# A minibinder on a DUF3846 domain: helices, a loop and their side chains

The surface this binder covers on its target, a DUF3846 domain-containing protein, has three parts: a largely hydrophobic stretch of helix near the C-terminus, a patch formed by a tryptophan and a leucine, and neighbouring strands that carry acidic and polar groups. The binder has 68 residues and meets them with its second and third helices and the long loop in between.

Target sequence: MRVYGFKKDEQGFMDIENTLQAEQEFVGGLIECTVLTEEIDLVCNDEGWLIGLEPRVMIRELETIIAGDCFICRHDRQGNFKSIKDEDLELINSKVKPISEEALFKAVLLNYFGLL

Starting binder sequence: SEALARRLASMSLAERSALIAELIAADFRRRRARGERISGTSRPDFPPEDGTPEEREAMRVLVELALQ

Predicted starting complex, target first:
């Protein structure tokens, strides 16, 4: 299964087995699936913040910060994960971005002053 | 305190960001301890109102450094 992954110091298209074990190994625990659009999902650790994983991506203008390695894939009509397409990259970039030290600082400032 | 501000000001951006992430994680654990459902997509709270005095002071200093 081809996914778009976000790991420490690495992001891009990656190949993983389409099994729960491989998906859980990727995120470092139990998975949580969040729909970004109709057919595109973000898969992350369901307790990433609670177990102290490092921030990895931001969703929608810093409203949601995902802790830990995560990946983006598609789903079929039965809800099974499937490979993303090369054409999905533009939409992926419009929905998420890798978090940086500067962006995390900016998120803190905006929330501290009530701007988010 | 002035000593805390000097210590935080000497940190790199990466070190400050790691501290912010630790403060966020600590606040999520307190929210969970109070019975709130916390998931991987839960939103962080800023500032962490239920933080220890040291956590609140660290966050205040980090905000002030970011405004300089």
């Amino acid at each position: 299964m081809r996914v778009y992954g976000f790991k420490k110091d690495e992001q891009g298209f990656m190949d993983i087995e389409n099994t729960l074990q491989a998906e859980q190994e990727f995120v470092g625990g139990l998975i949580e699936c969040t729909v970004l659009t109709e057919e595109i999902d973000l898969v992350c650790n369901d307790e990433g913040w609670l177990i102290g994983l490092e921030p990895r991506v931001m969703i929608r203008e810093l409203e949601t910060i995902i802790a830990g390695d995560c990946f983006i894939c598609r789903h079929d009509r039965q809800g099974n994960f499937k490979s993303i397409k090369d054409e999905d990259l533009e939409l992926i970039n419009s929905k998420v971005k890798p978090i940086s030290e500067e962006a995390l600082f900016k998120a803190v400032l905006l929330n501290y002053f009530g701007l988010l | 305190s002035e000593a805390l501000a000097r210590r935080l000001a000497s940190m790199s951006l990466a070190e400050r960001s790691a501290l912010i992430a630790e403060l966020i994680a600590a606040d999520f654990r307190r929210r969970r301890a109070r019975g709130e459902r916390i998931s991987g997509t839960s939103r962080p709270d800023f500032p962490p109102e239920d933080g220890t005095p040291e956590e609140r002071e660290a966050m205040r200093v980090l905000v002030e450094l970011a405004l300089q």

All structures and outcomes here are computed rather than measured, so every effect on binding is a prediction. Mutations are always in the binder, and each variant is made from and compared with the incumbent, the best design up to that point.

## Helix 2 and the end of the loop

Would the A14Q, P44G variant be a stronger or a weaker candidate for binding the target?

Result: Much weaker, the prediction suggests. In the incumbent, Ala14 of helix 2 rests against the target's Glu101, while Pro44 in the loop has no lasting partner. The variant cannot be placed reliably on the target. Trading rigid proline for flexible glycine may loosen the loop, but the glutamine could also be responsible.

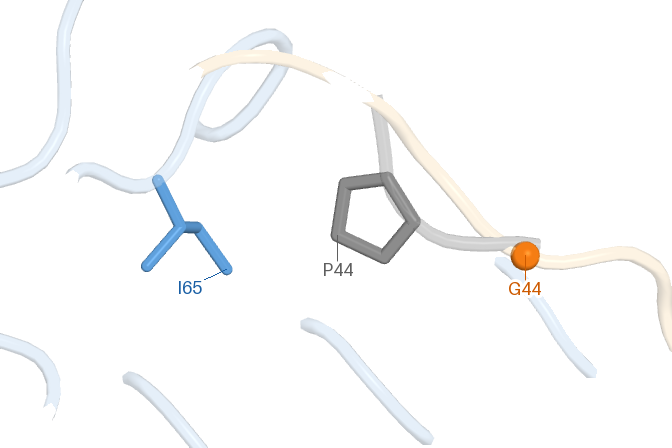
P44G near target Ile65, with the variant laid onto the earlier design's pose, the old side chain gray, the new one orange and target residues blue. Dashes in these pictures mark polar contacts in a single prediction; only those that persist from model to model count as bonds in the text.

How does pairing F28I with F46I alter the way the binder recognises the target?

Result: Predicted recognition worsens sharply. Phe28 of helix 2 lies against the target's Trp49, and the loop's Phe46 against its Val108 and Asn111. With isoleucine at both positions, no dependable complex emerges. Isoleucine is hydrophobic but lacks a ring's broad, flat face, which may matter at either site.

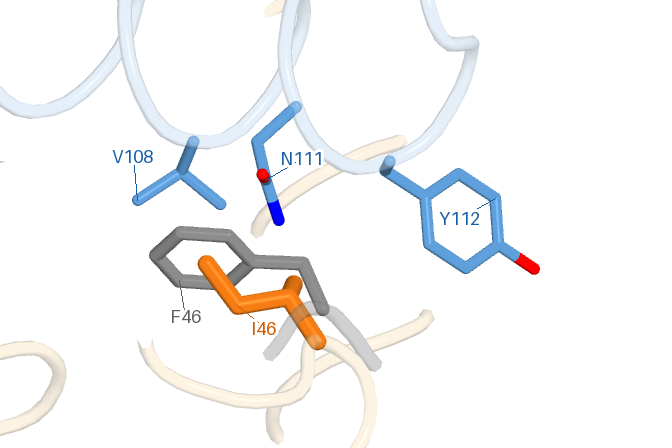
F46I with target Val108, Asn111 and Tyr112.

## Helix 3 and the loop beside the strands

What impact does R60W have on binding strength?

Result: Predicted binding strength increases, and this variant becomes the incumbent. Arg60 of helix 3 only grazes the target's Tyr112, and tryptophan finds no consistent partner. The binder's Pro47 and Val63 also lose touch with that tyrosine, and its Leu67 with target Phe113. The contacts do not explain the gain.

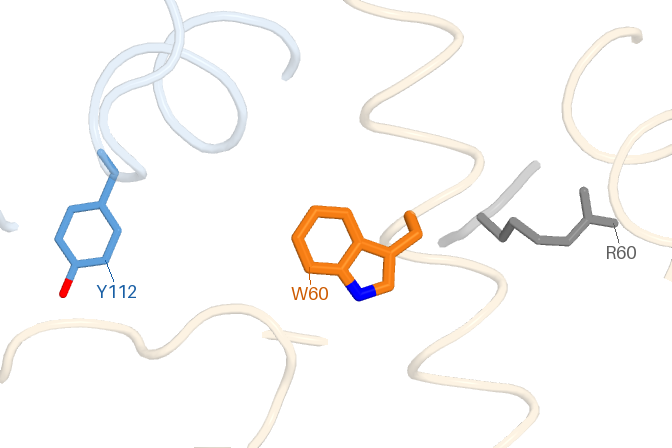
R60W beside target Tyr112.

Should the G40A variant be considered a downgrade from the incumbent?

Result: Yes, a predicted downgrade. The backbone of the loop's Gly40 hydrogen-bonds to the target's Glu32 and to the backbone of its Asp46. Alanine keeps the Glu32 bond and leans on that residue, but loses Asp46. The binder's Ser39 and Thr41 also give up their bonds to Glu32, although Thr41 gains contact with target Leu62. Even a methyl group seems enough to shift this close-fitting loop.

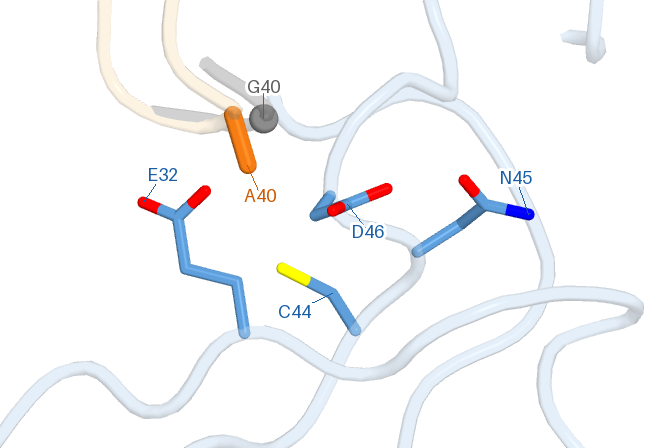
G40A with target Glu32, Cys44, Asn45 and Asp46.

Should G40P with A66V go into the next round?

Result: No; the pair is predicted to undermine binding. Proline sits against the target's Glu32, Cys44 and Asp46 but has no backbone NH to donate. Gly40's hydrogen bonds disappear, as do those from binder Ser39 and Thr41 to Glu32, while binder Arg43 gains bonds to the target backbone at Leu62 and Glu63. In helix 3, Val66 keeps alanine's contact with target Leu109 but exchanges Phe105 for Lys106 and Leu110. Either mutation could carry the cost.

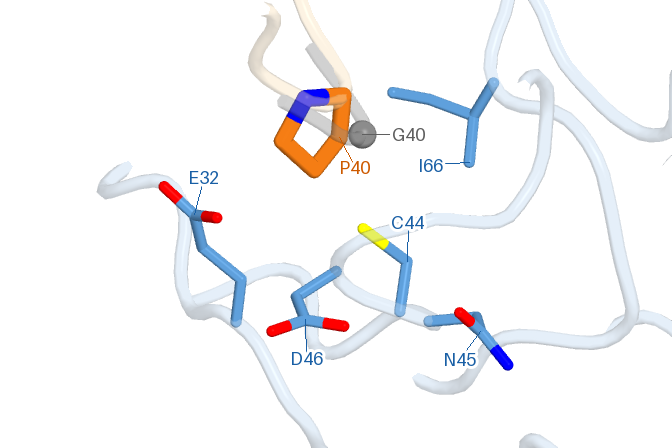
G40P among target Glu32, Cys44, Asp46 and their neighbours.

## The tryptophan patch and the middle of the loop

Would the I24V, R32K variant be a stronger or a weaker candidate?

Result: Far weaker, as modelled. Ile24 of helix 2 spans the target's Trp49 and Val108, whereas the shorter valine reaches only Trp49. Lysine retains the contact that binder Arg32 makes with target Leu50, but not its salt bridge to Glu47. The start of helix 2 also loses contacts with target Glu101 and Phe105. Reach may matter at both mutated positions, though their effects cannot be separated.

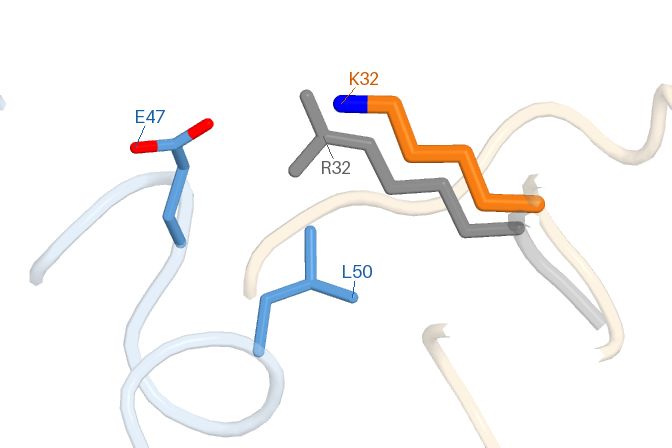
R32K with target Glu47 and Leu50.

How does T41S alter recognition of the target?

Result: Recognition is predicted to worsen greatly. The loop's Thr41 hydrogen-bonds to the target's Glu32 and nestles against both Glu32 and Thr34. Serine still bonds to Glu32 and adds backbone bonds to it and to target Thr64, but the close packing goes, along with the salt bridge from binder Arg32 to target Glu47. Threonine's methyl group apparently supplies a fit that extra hydrogen bonds cannot replace.

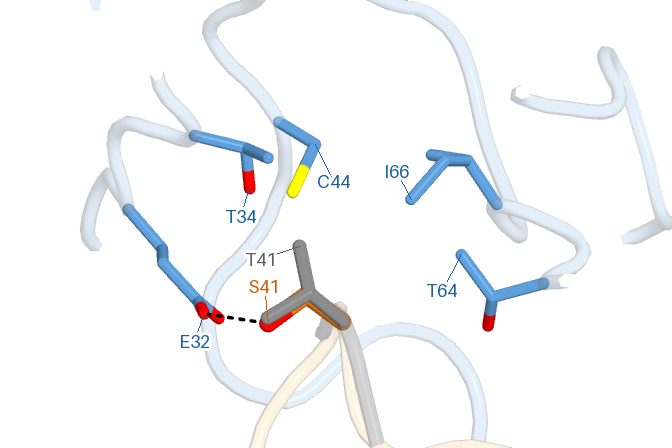
T41S with target Glu32, Thr34 and Thr64.

What do A21S and R43E together do to binding strength?

Result: Computed binding strength decreases. Ala21 of helix 2 touches the target's Pro55, and serine moves over to Glu54. The loop's Arg43 forms a salt bridge with target Glu63, which glutamate cannot do and would tend to repel. The loop makes new contacts with target Trp49 while binder Ser42 loses its backbone bond to target Thr64. Charge reversal is a plausible cause, but it is not tested alone.

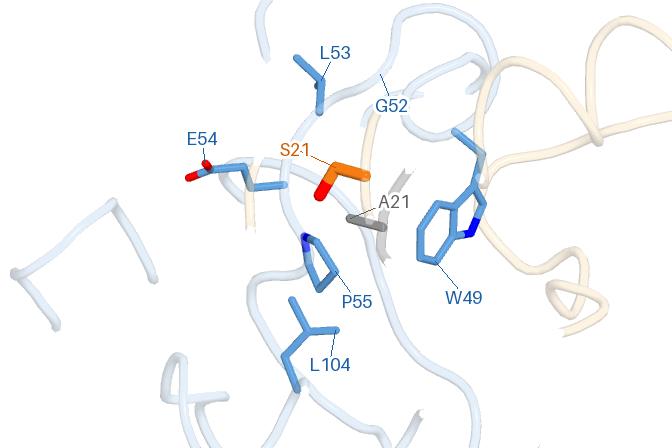
A21S with target Glu54, Pro55 and nearby residues.

Is the S39N, S42E variant a step down from the incumbent?

Result: Yes, a large one in the prediction. In the incumbent's loop, Ser39 hydrogen-bonds to the target's Glu32, and the backbone of Ser42 to its Thr64. The variant has no trustworthy placement. Both replacements are bulkier, and glutamate brings negative charge to an already acidic region, so crowding or repulsion may be involved.

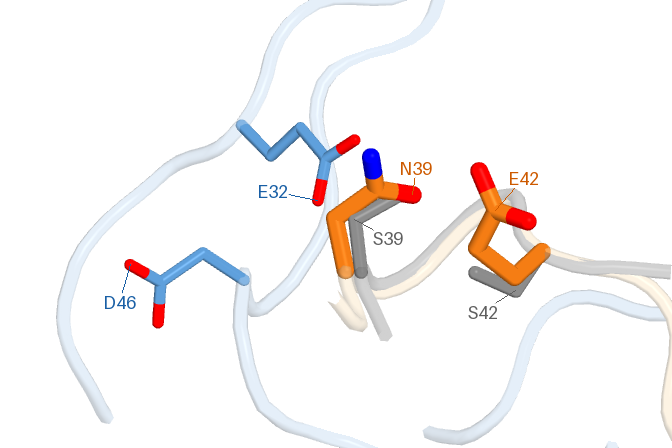
S39N and S42E with target Glu32 and Asp46.

## Packing along the helices and within the loop

Should L13P with G40P be carried forward?

Result: No; binding is expected to suffer. Leu13, early in helix 2, covers the target's Glu101, Glu102 and Phe105, while proline merely brushes Glu101. Pro40 again replaces glycine's hydrogen bonds with packing against target Glu32, Cys44 and Asp46, and binder Ser39 and Thr41 again let go of Glu32. Each proline removes something, so neither can take all the blame.

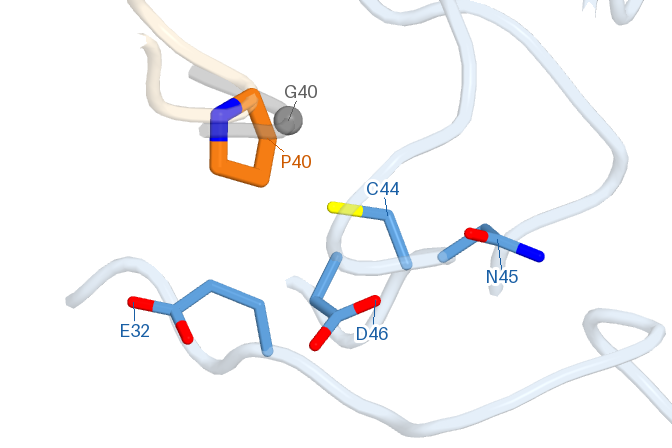
G40P with target Glu32, Cys44, Asn45 and Asp46.

Would the L65I variant make a stronger or a weaker candidate?

Result: Weaker, according to the prediction. Leu65 of helix 3 makes only glancing contact with the target's Phe105, and isoleucine makes none that persists, though binder Pro47 regains target Tyr112. Such small changes explain little. Isoleucine branches close to the backbone and may suit the helix less well.

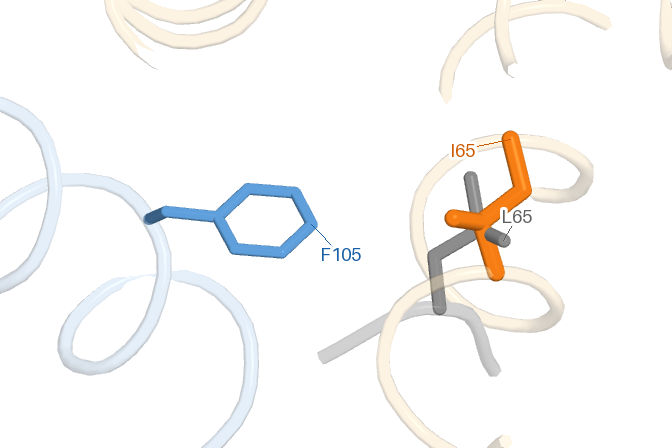
L65I beside target Phe105.

How does F28E change recognition of the target?

Result: Modelled recognition deteriorates severely. The ring of binder Phe28 rests on the target's Trp49, and with glutamate in its place no reliable complex is found. This single mutation points to position 28 as an anchor, probably because a charged group is costly to bury against a hydrophobic patch.

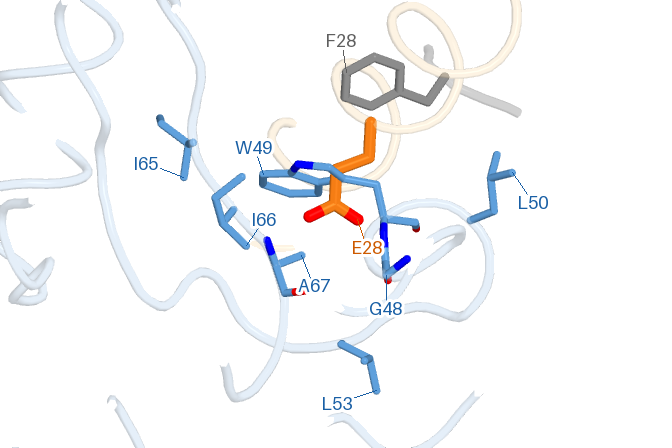
F28E near target Trp49, Leu50 and Ile65, with the variant laid onto the earlier design's pose.

What is the impact of T41G on binding strength?

Result: Predicted binding strength falls steeply. Glycine removes the side chain with which binder Thr41 engages the target's Glu32 and Thr34, and the variant's position on the target becomes uncertain. Together with the serine variant, this suggests that threonine's branched shape both fills space and steadies the loop.

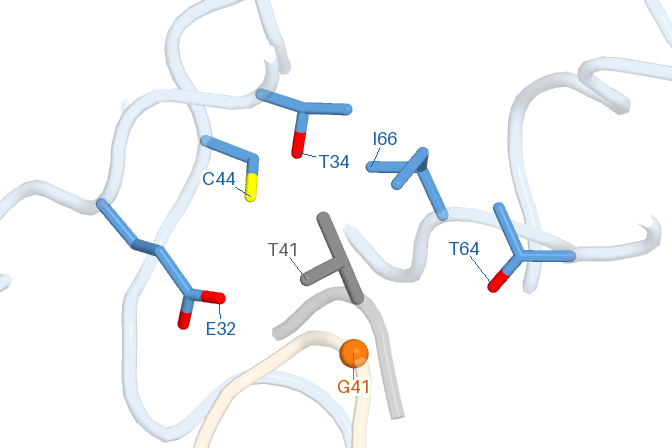
T41G with target Glu32, Thr34 and Thr64.

## The target's C-terminal helix and the binder's loop

Should I20V with G40A be considered a downgrade?

Result: No, a predicted upgrade, and both mutations enter the incumbent. Ile20 of helix 2 contacts the target's Phe105 and Val108, and valine keeps these while adding Leu104. Ala40 behaves as before, holding target Glu32 but not Asp46. Binder Thr41 loses its hold on Glu32, and binder Ser42 its bond to target Thr64. Since G40A alone fares worse on the same incumbent, Val20 appears to make the difference, perhaps by letting the helix settle more snugly. Whether it would help without Ala40 is untested.

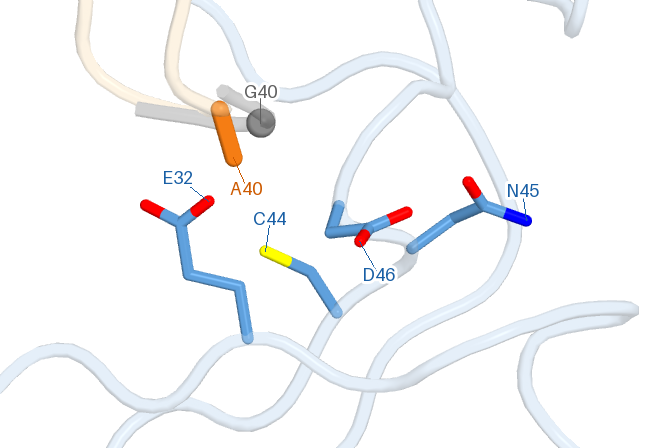
G40A with target Glu32, Cys44, Asn45 and Asp46.

Should L13P with F28Y go into the next round?

Result: No; predicted binding is badly undermined. Proline gives up binder Leu13's broad contact and only skims the target's Phe105. Tyr28 still lies on target Trp49, as phenylalanine does, and the loop gains bonds to target Glu63 and Thr64. The visible loss is at position 13, but a cost from tyrosine's added hydroxyl cannot be excluded.

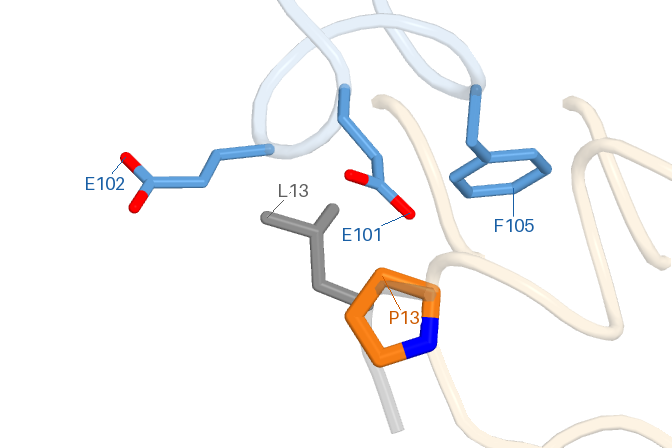
L13P with target Glu101, Glu102 and Phe105.

Would the R16Y, A40D variant be a stronger or a weaker candidate?

Result: Much weaker, by prediction. Arg16 of helix 2 lies along the target's Phe105, and the loop's Ala40 sits against its Glu32. The variant yields no convincing complex. Aspartate would put negative charge beside target Glu32 and Asp46, a likely source of repulsion, although the stiff tyrosine ring might also fit poorly.

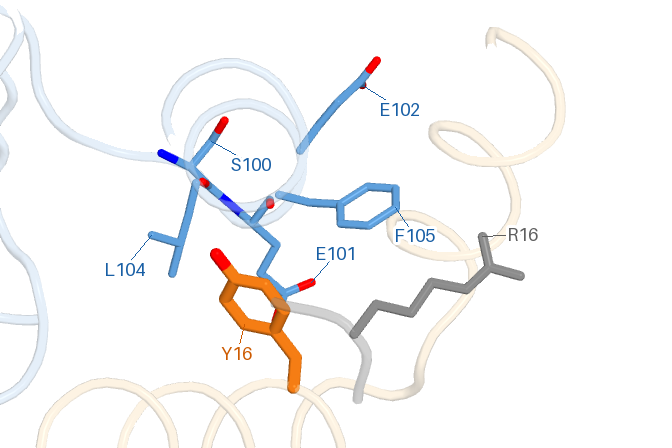
R16Y near target Glu101, Leu104 and Phe105, with the variant laid onto the earlier design's pose.

How does S42T alter recognition of the target?

Result: Predicted recognition is essentially unchanged, and the incumbent stays. At this stage the loop's Ser42 has only fleeting contact with the target's Thr64, and threonine has no regular partner. The extra methyl group seems to have little to gain or disturb.

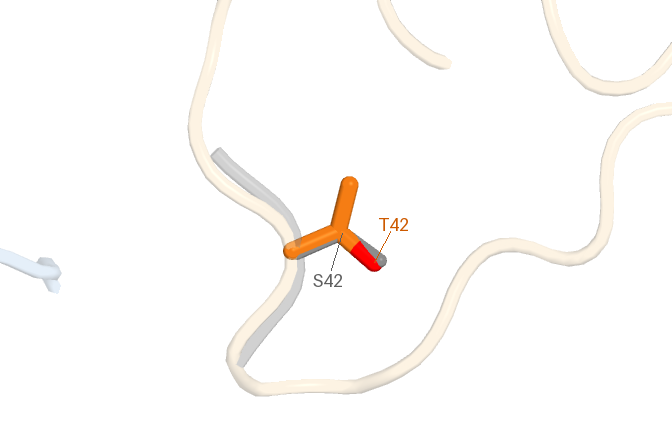
S42T, with no target residue close enough to be drawn.

What do L13P and R16L do to binding strength?

Result: Computed binding strength drops substantially. Pro13 hardly reaches the target's Glu101 and Glu102 and misses Phe105, while Leu16 preserves arginine's contact with that ring. Binder Ser17 and Val20 lose target Glu101 and Leu104 respectively, and binder Arg43 trades its salt bridge with target Glu63 for contact with Tyr112. Every variant containing Pro13 fares worse, which suggests that leucine matters there, though the proline is never tried alone.

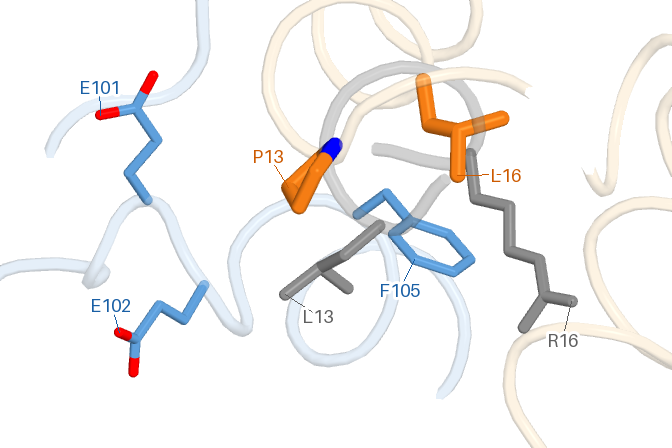
L13P and R16L with target Glu101, Glu102 and Phe105.

Is the R16K, P47N variant a downgrade from the incumbent?

Result: No, it is a predicted upgrade, and both mutations are kept. Lys16 lies against the target's Phe105 as arginine does, and neither proline nor asparagine at loop position 47 holds on to the target. The gains appear elsewhere: binder Ala21 meets target Leu104, binder Pro44 meets Leu110, and binder Phe46 meets Ala107. The binder may seat more closely on this helix, but neither mutation can be credited individually.

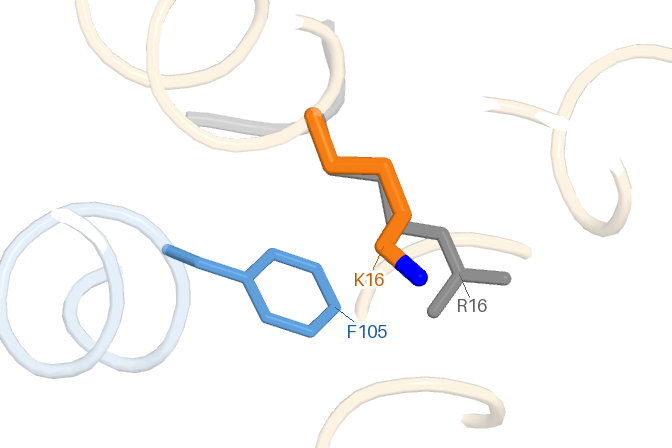
R16K beside target Phe105.

## The whole interface

The best design carries R16K, I20V, G40A, P47N and R60W. It is predicted to be far better than the starting binder, and its interface is modelled with confidence.

Final binder sequence: SEALARRLASMSLAEKSALVAELIAADFRRRRARGERISATSRPDFNPEDGTPEEREAMWVLVELALQ

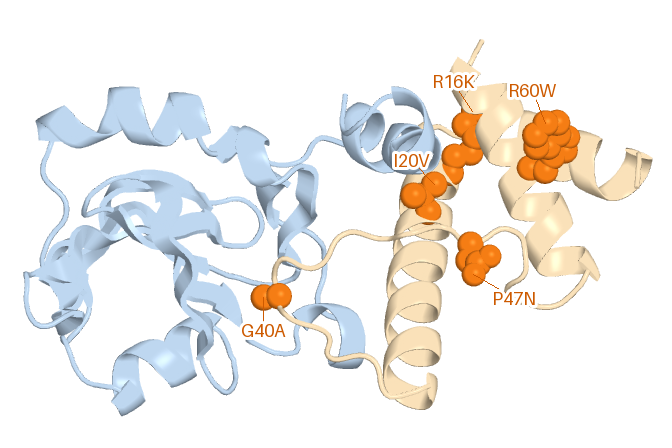
The whole final complex, with the target pale blue, the binder pale orange and the side chains that differ from the start shown as orange spheres.

The predictions favor hydrophobic cover for the target's helix from Leu104 to Phe113. The binder supplies it with Leu13, Val20 and Ala21 in helix 2, Pro44 and Phe46 in the loop, and Leu62, Val63, Ala66 and Leu67 in helix 3. Position 16 does well with a long, flexible basic side chain against target Phe105.

At the target's Trp49 and Leu50, they favor keeping binder Ile24 and Phe28, with Arg32 alongside to pair with target Glu47. At the strands, they favor threonine at binder position 41, a small residue at 40 (glycine, or alanine when accompanied by Val20), and Arg43 opposite target Glu63.

The clearest things to avoid, each tested alone, are glutamate at binder position 28 and a smaller side chain at 41, with a lesser penalty for isoleucine at 65. Proline at 13 or 40 and acidic residues at 40, 42 or 43 also look unfavorable, although that evidence comes only from paired mutations.